Scientist: The target is a protein-tyrosine-phosphatase from Gammaproteobacteria: MKKVLVVCLGNICRSPTAEAVLKAKVAERKVAIEVDSAGTIGYHAGSPPDKRSQAAGLKRGYSFNGMKSRQVSLHDFDYFDLILAADKSNLADLTALCPSHLQYKLALFLSYGNSVTDEIPDPYYGGENGFEHVVDLIEEASEAILDTL

The starting design is a 92-residue minibinder: NLLKFYNKKNEKENKKILKEIEEEEKEVDPFEKDKVLAEYLLSMSLEEALSLGAYLIIEYAKEGKKDMIKMIKSIVRTKIKQVIEELEKESQ

Here is the predicted structure of the unmutated complex.
């Protein structure tokens, strides 16, 4: 069973949305893939996903049930087969933490698919339209990610 | 590097702003204190935000608050992106 981790800064907006979308598509495809998410910081640890992210995802039928923010740990680099960063800052933080022989597991989430952008913008400090845009980017790339697994 | 924008002449004003931020943080949900910080940084000019951001990184480094430093960097990147987008709109 392949295991995928998605990582953003706080694990409350981008990575929980990606987890929710991937889980729904995994279930729809009836494939055996484990999906989780984490943050590069632990500031929001224990918090559910941002209500604005939940609203945008729920409107499209995605579930955030039981998700709580957590910080990425060293164990995650051994456990997961593919670790996908939301943006280049997240990727740089992961690379600095990840043992060198496991760094081949790291990639940008939007390096999959045909997106013209390679980073998922952080909607946390922006306006409401940013959360819908994040879901759009994640949906397209998620199909491509699952096609490669 | 954000530290390049540290300006000793602004230390007194930035210290005053930090005190204001800390007082406002007492009034909000613990999980939303970072939004107070963002409100200050995103509402000022880019020059002011870079100066305040550099000041805050140094102060939080003294306290060992690595997560706050990462959050400040994220907010400043957001400010930079907003300014670039406004400049691109004005060129159209």
């Amino acid at each position: 069973m392949k295991k995928v981790l998605v990582v953003c800064l706080g694990n409350i907006c981008r990575s929980p949305t990606a987890e929710a979308v991937l889980k729904a598509k995994v279930a729809e495809r009836k494939v055996a893939i484990e999906v989780d998410s984490a943050g590069t910081i632990g500031y929001h640890a224990g918090s559910p996903p941002d209500k604005r992210s939940q609203a945008a995802g729920l409107k499209r039928g995605y579930s955030f049930n039981g998700m709580k923010s957590r910080q990425v740990s060293l164990h995650d680099f051994d456990y997961f087969d593919l670790i996908l960063a939301a943006d280049k800052s997240n990727l740089a933080d992961l690379t600095a933490l990840c043992p060198s022989h496991l760094q081949y597991k790291l990639a940008l989430f939007l390096s999959y698919g045909n997106s013209v952008t390679d980073e998922i913008p952080d909607p946390y400090y922006g306006g409401e339209n940013g959360f819908e845009h994040v879901v759009d980017l994640i949906e397209e790339a998620s199909e491509a990610i699952l096609d490669t697994l | 590097n954000l530290l390049k924008f540290y300006n000793k002449k602004n230390e007194k004003e930035n210290k005053k702003i930090l005190k204001e931020i800390e007082e406002e943080e007492k009034e909000v949900d613990p999980f939303e204190k970072d939004k107070v910080l963002a409100e200050y940084l995103l509402s000022m000019s880019l020059e002011e935000a870079l100066s305040l951001g550099a000041y805050l990184i140094i102060e939080y480094a003294k306290e060992g608050k690595k997560d706050m430093i990462k959050m400040i960097k994220s907010i400043v990147r957001t400010k930079i992106k907003q300014v670039i987008e406004e400049l691109e709109k004005e060129s159209q």

How does it sit?

Colleague: Its helix 2 lies against the target's loop residues Y43, H44, Y124 and Y125, while helix 4 covers target I41, Y43 and Y125 and reaches D93. All structures and binding outcomes here are computational estimates, and none has been measured.

Scientist: In the binder, A38 rests on target Y125 and S74 hydrogen-bonds to target D122. Does A38->P + S74->A leave binding increased, decreased or unchanged?

Colleague: Greatly decreased, by prediction. No reliable bound arrangement emerges. Proline may distort helix 2, and alanine cannot make serine's hydrogen bond, but their effects can't be separated.

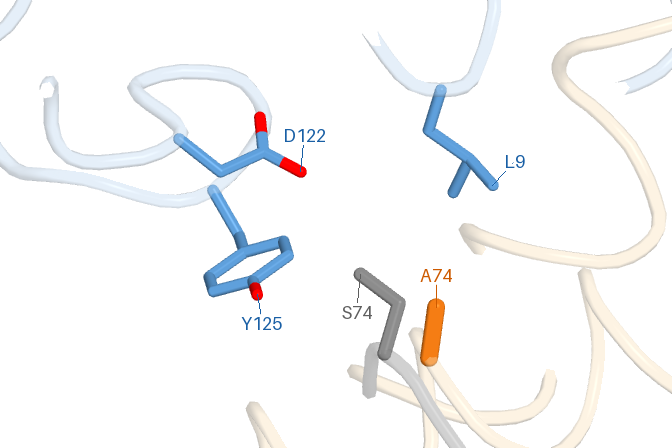
S74->A is shown near target L9, D122 and Y125, with the old side chain gray, the new one orange and target residues blue. Each close-up shows one of several predicted models, with close polar atoms joined by dashes; the text counts only contacts that most of the models share.

Scientist: Binder D34 hydrogen-bonds to target Y43, H44, Y124 and Y125. Binder I75 leans on that last tyrosine, which L42 only grazes. Is D34->S + L42->M + I75->L harmful or helpful?

Colleague: Very harmful in the model, which cannot place the binder confidently. Serine may be too short for aspartate's network, and leucine may fit the ring differently.

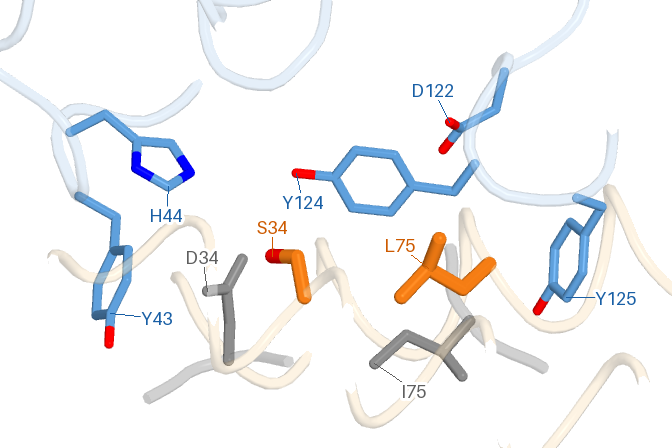
D34->S + I75->L is shown with target Y43, H44, Y124 and Y125.

Scientist: Binder F31 brushes the target around H44 and Y124, S43 has no stable contact, and M71 lies on target I41 and Y43. F31->T + S43->G + M71->A: keep or toss?

Colleague: Toss; predicted binding worsens sharply, with no convincing pose. Alanine probably leaves a hydrophobic patch uncovered, and glycine could loosen helix 2.

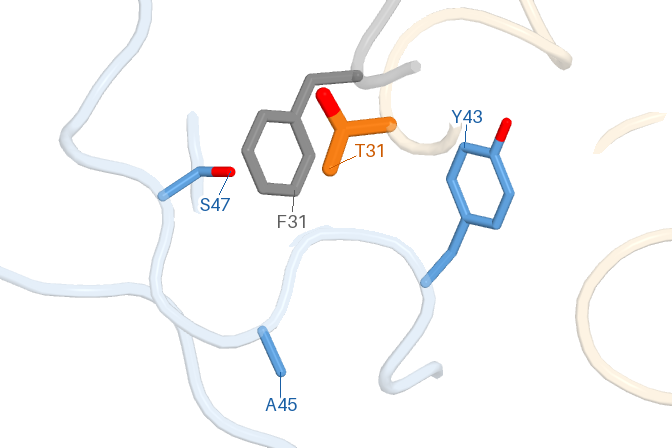
F31->T is shown with target Y43, A45 and S47.

Scientist: Binder K70 lies along target I41 and forms a salt bridge with D93, while binder I75 meets target Y125. How would you classify K70->G + I75->V?

Colleague: As a large decrease in expected binding. The placement becomes uncertain. Glycine gives up both charge and packing, and valine shortens the reach toward the tyrosine, so either could contribute.

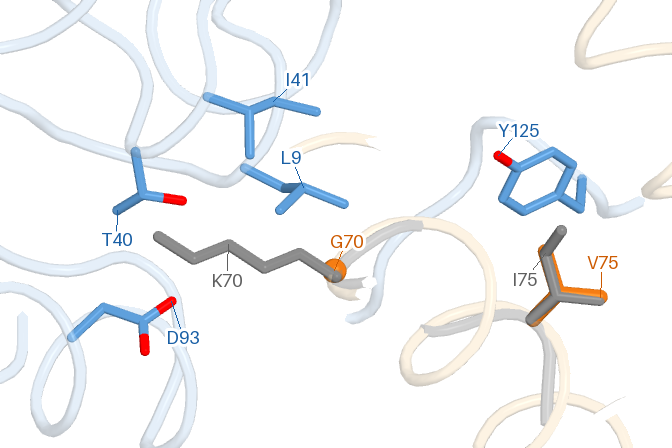
K70->G + I75->V is overlaid on the earlier pose, near target I41, D93 and Y125.

Scientist: Binder P30 skims target Y43, and D34 bonds to the target's histidine and three tyrosines. Does P30->F + D34->S help or harm?

Colleague: It harms the modelled complex badly, leaving no dependable pose. Both variants with serine at 34 fare poorly, though neither isolates it.

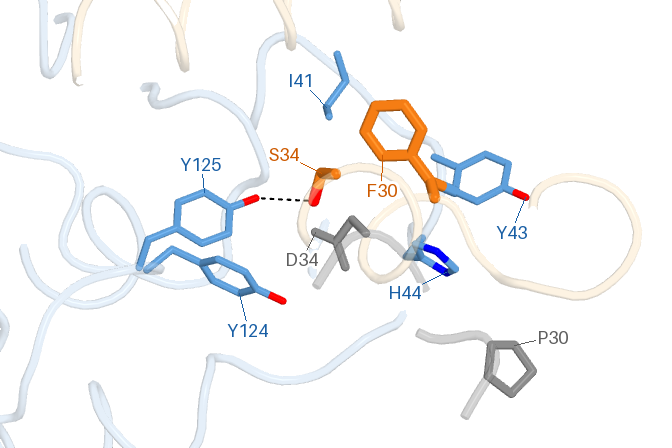
P30->F + D34->S is shown with target I41, Y43, H44, Y124 and Y125.

Scientist: D34->W + D67->E alters that same network, plus binder D67, which touches target I41 and bonds to the backbone of G42. Keep or toss?

Colleague: Toss; computed binding is far worse, and the starting design remains the parent sequence. With no trustworthy pose, I can only infer that tryptophan crowds the tyrosines or glutamate overshoots the backbone.

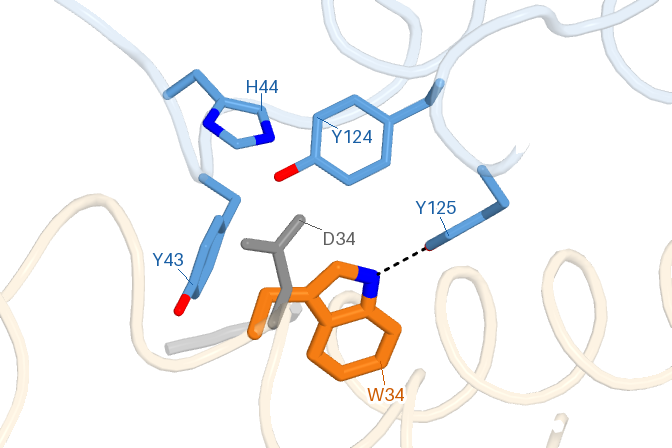
D34->W is shown with target Y43, H44, Y124 and Y125.

Scientist: F31->N + D34->P replaces the lightly touching phenylalanine and the hydrogen-bonding aspartate. Is binding increased, decreased or unchanged?

Colleague: Increased, by prediction, so this variant becomes the parent sequence. Binder N31 hydrogen-bonds to target H44 and S47 and has a backbone hydrogen bond with Y124. Binder P34 nestles against target Y43 and Y124. Elsewhere, binder P30 gains a backbone hydrogen bond with target Y43, and binder K81 a salt bridge with target E119. Asparagine plausibly takes over the polar work while proline offers the rings a compact nonpolar surface, but the credit belongs to the pair.

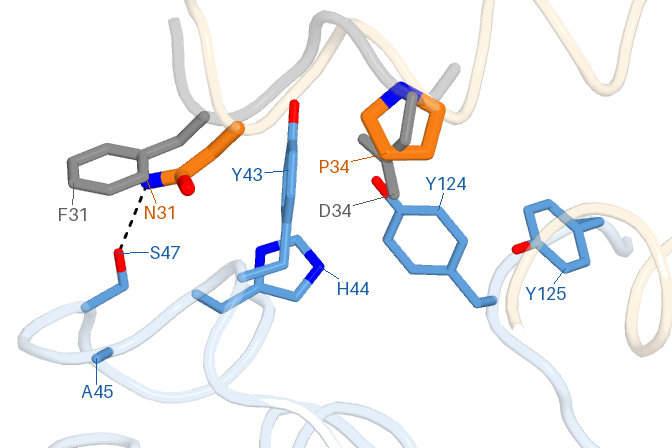
F31->N + D34->P is shown with target Y43, H44, S47 and Y124.

Scientist: Binder K35 rests on target Y124, close to the positive R52, and binder M71 covers target I41 and Y43. Is K35->L + M71->I harmful or helpful?

Colleague: Helpful in the model, and both mutations join the parent sequence. Each retains its packing partners. Binder R77 trades a salt bridge with target E119 for a hydrogen bond to S89, and binder P34 slips off target Y124. Leucine likely relieves charge repulsion, and isoleucine may cover the same patch more rigidly; either could explain the gain.

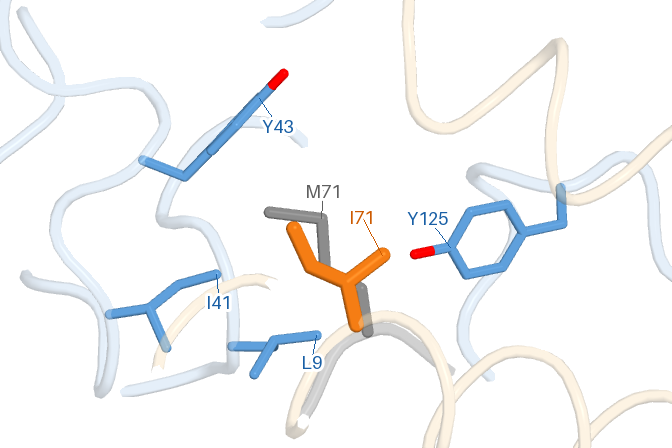
M71->I is shown with target L9, I41, Y43 and Y125.

Scientist: Binder L35 now sits on target Y124, and binder K81 pairs with target E119. L35->R + K81->G: keep or toss?

Colleague: Toss; predicted binding worsens. Arginine still meets target Y124, but glycine has no lasting contact. Binder R77 switches from target S89 back to E119, and binder L42 settles on target Y125. The lost lysine bridge, or positive charge returning near target R52, may outweigh those gains.

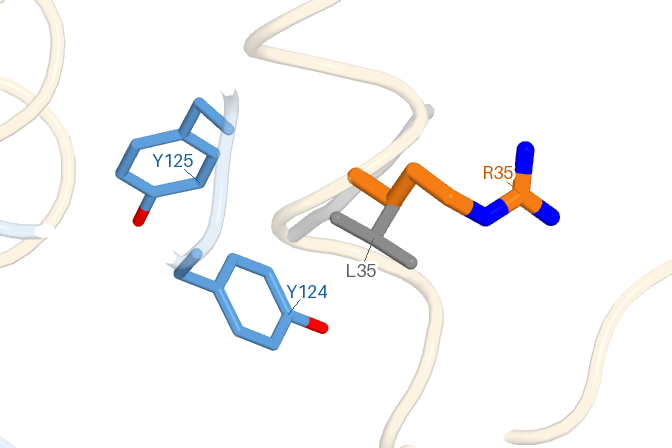
L35->R is shown with target Y124 and Y125.

Scientist: L35->K + I71->E changes that leucine on target Y124 and the isoleucine on target I41 and Y43. Which way does binding go?

Colleague: Steeply down, the model suggests, with no clear docking. Lysine is tolerated in earlier designs, so suspicion falls mainly on glutamate's charge facing a hydrophobic patch.

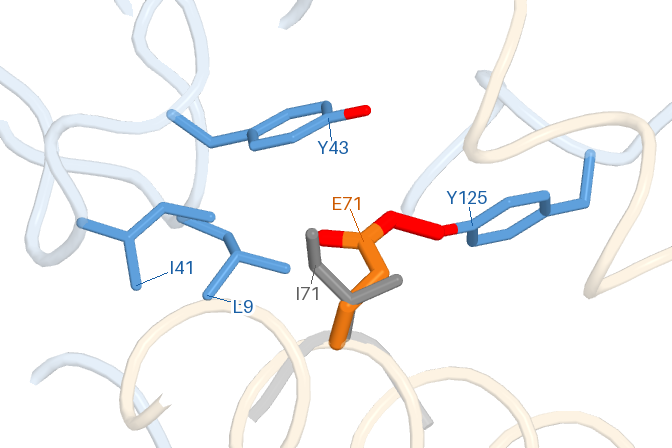
I71->E is shown with target L9, I41, Y43 and Y125.

Scientist: Binder K33 just reaches target Y43, and binder G53 makes no consistent contact. Is K33->F + G53->A harmful or helpful?

Colleague: Neither; the prediction is roughly neutral, and the parent sequence stays. Phenylalanine also only grazes the tyrosine, and alanine has no steady partner, which may explain the small effect. Binder S74 loses its bond to target D122.

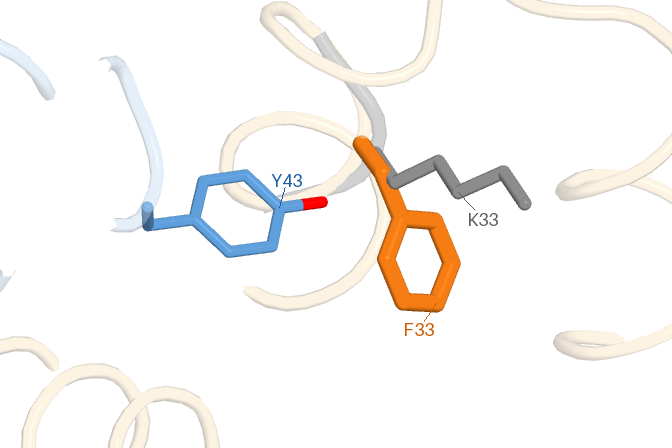
K33->F is shown with target Y43.

Scientist: K33->F + K73->E + I84->E changes that same peripheral lysine and two binder residues without stable target contacts. Keep or toss?

Colleague: Keep; computed binding improves, and all three enter the parent sequence. Phenylalanine still only skims target Y43, and neither glutamate engages the target. Binder D67 and S74 lose their bonds to target G42 and D122, respectively. The contacts don't explain this gain.

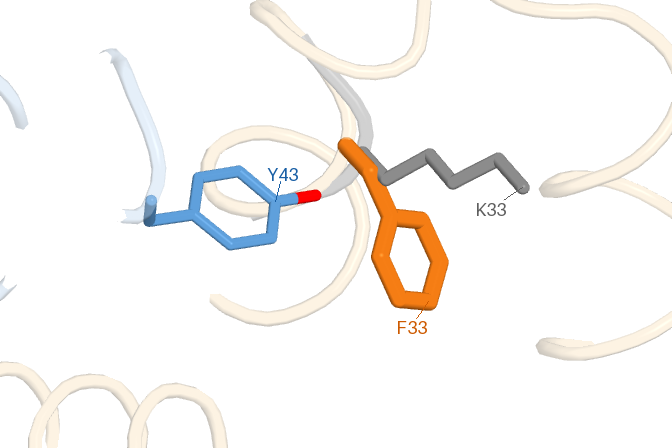
K33->F is shown beside target Y43.

Scientist: Binder P30 has a backbone hydrogen bond with target Y43, and in this parent P34 touches target Y43 and Y124. How would you classify P30->F + P34->R?

Colleague: Predicted binding is greatly decreased, and no pose is convincing. The prolines may shape the start of helix 2, and larger replacements could crowd the tyrosines.

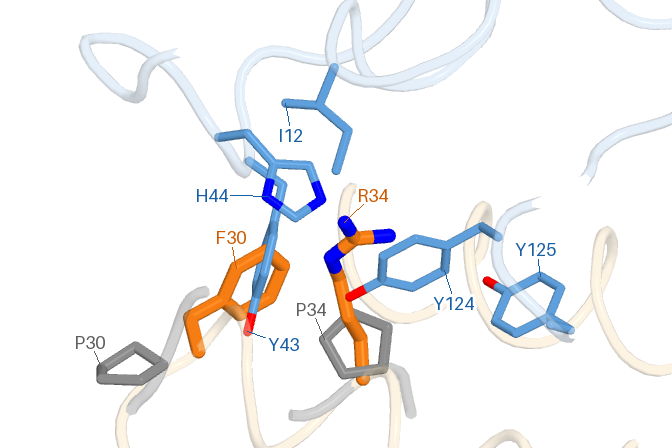
P30->F + P34->R is overlaid on the earlier pose, near target Y43, H44, Y124 and Y125.

Scientist: Binder N31 bonds to target H44 and Y124, beside P34 on the two rings. Does N31->K + P34->E help or harm?

Colleague: It does great harm in the model. Yet lysine bonds to target S47 and the backbone of A45, while glutamate contacts all three tyrosines and bonds to target Y43, H44 and Y125. Binder S74 regains target D122, and binder D67 stops packing against target Y43. Perhaps burying two charges costs more than the hydrogen bonds repay.

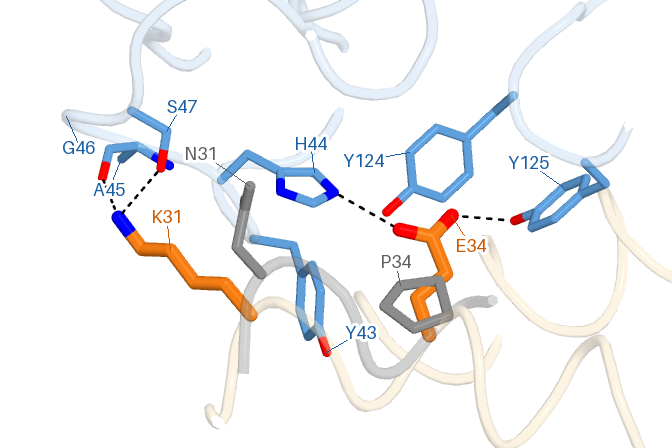
N31->K + P34->E is shown with target Y43, H44, A45, S47, Y124 and Y125.

Scientist: P34->N + I75->E replaces the proline on target Y43 and Y124 and the isoleucine on target Y125. Keep or toss?

Colleague: Toss; expected binding is much worse, without a reliable placement. Both mutations put polar groups where nonpolar surfaces meet rings, which probably spoils the packing.

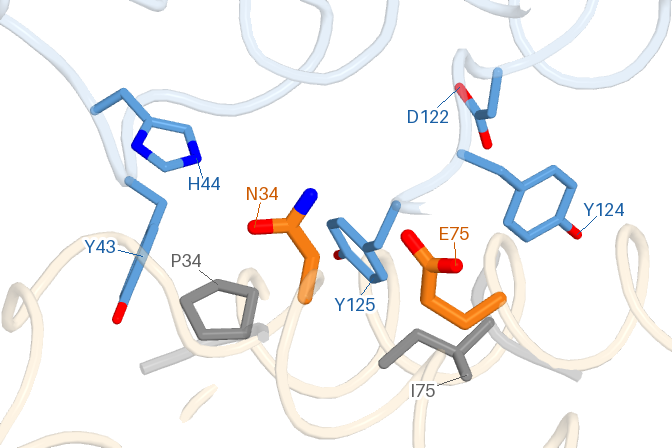
P34->N + I75->E is shown with target Y43, D122, Y124 and Y125.

Scientist: Which design comes out best overall?

Colleague: The one carrying F31->N + K33->F + P34 in place of aspartate, along with K35->L + M71->I + K73->E + I84->E. Its predicted binding is far better than the start's, and its interface is confidently modelled.

Its sequence is: NLLKFYNKKNEKENKKILKEIEEEEKEVDPNEFPLVLAEYLLSMSLEEALSLGAYLIIEYAKEGKKDMIKIIESIVRTKIKQVEEELEKESQ

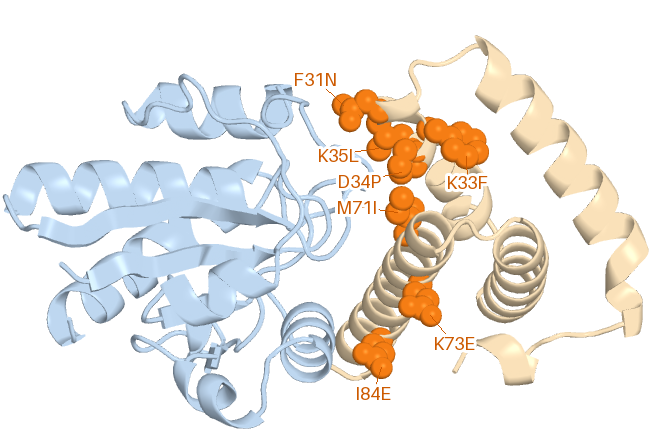
The final complex shows the target in pale blue, the binder in pale orange and side chains that differ from the start as orange spheres.

Scientist: What does this target want from a binder?

Colleague: The predictions favor nonpolar cover for target I41, Y43, Y124 and Y125, bordered by hydrogen bonds. On binder helix 2, that means proline at 30, asparagine at 31 paired with proline at 34, leucine at 35 and a small alanine at 38. On helix 4, hydrophobic M68, I71 and I75 supply packing, while D67, K70, S74 and R77 make polar links to target Y43, D93, Y125 and S89, respectively.

They disfavor bulky or long charged side chains at binder position 34, positive charge at 35, glutamate at 71 or 75, and helix breakers at 38 or 70. Since every variant combines mutations, these single-position preferences remain inferences.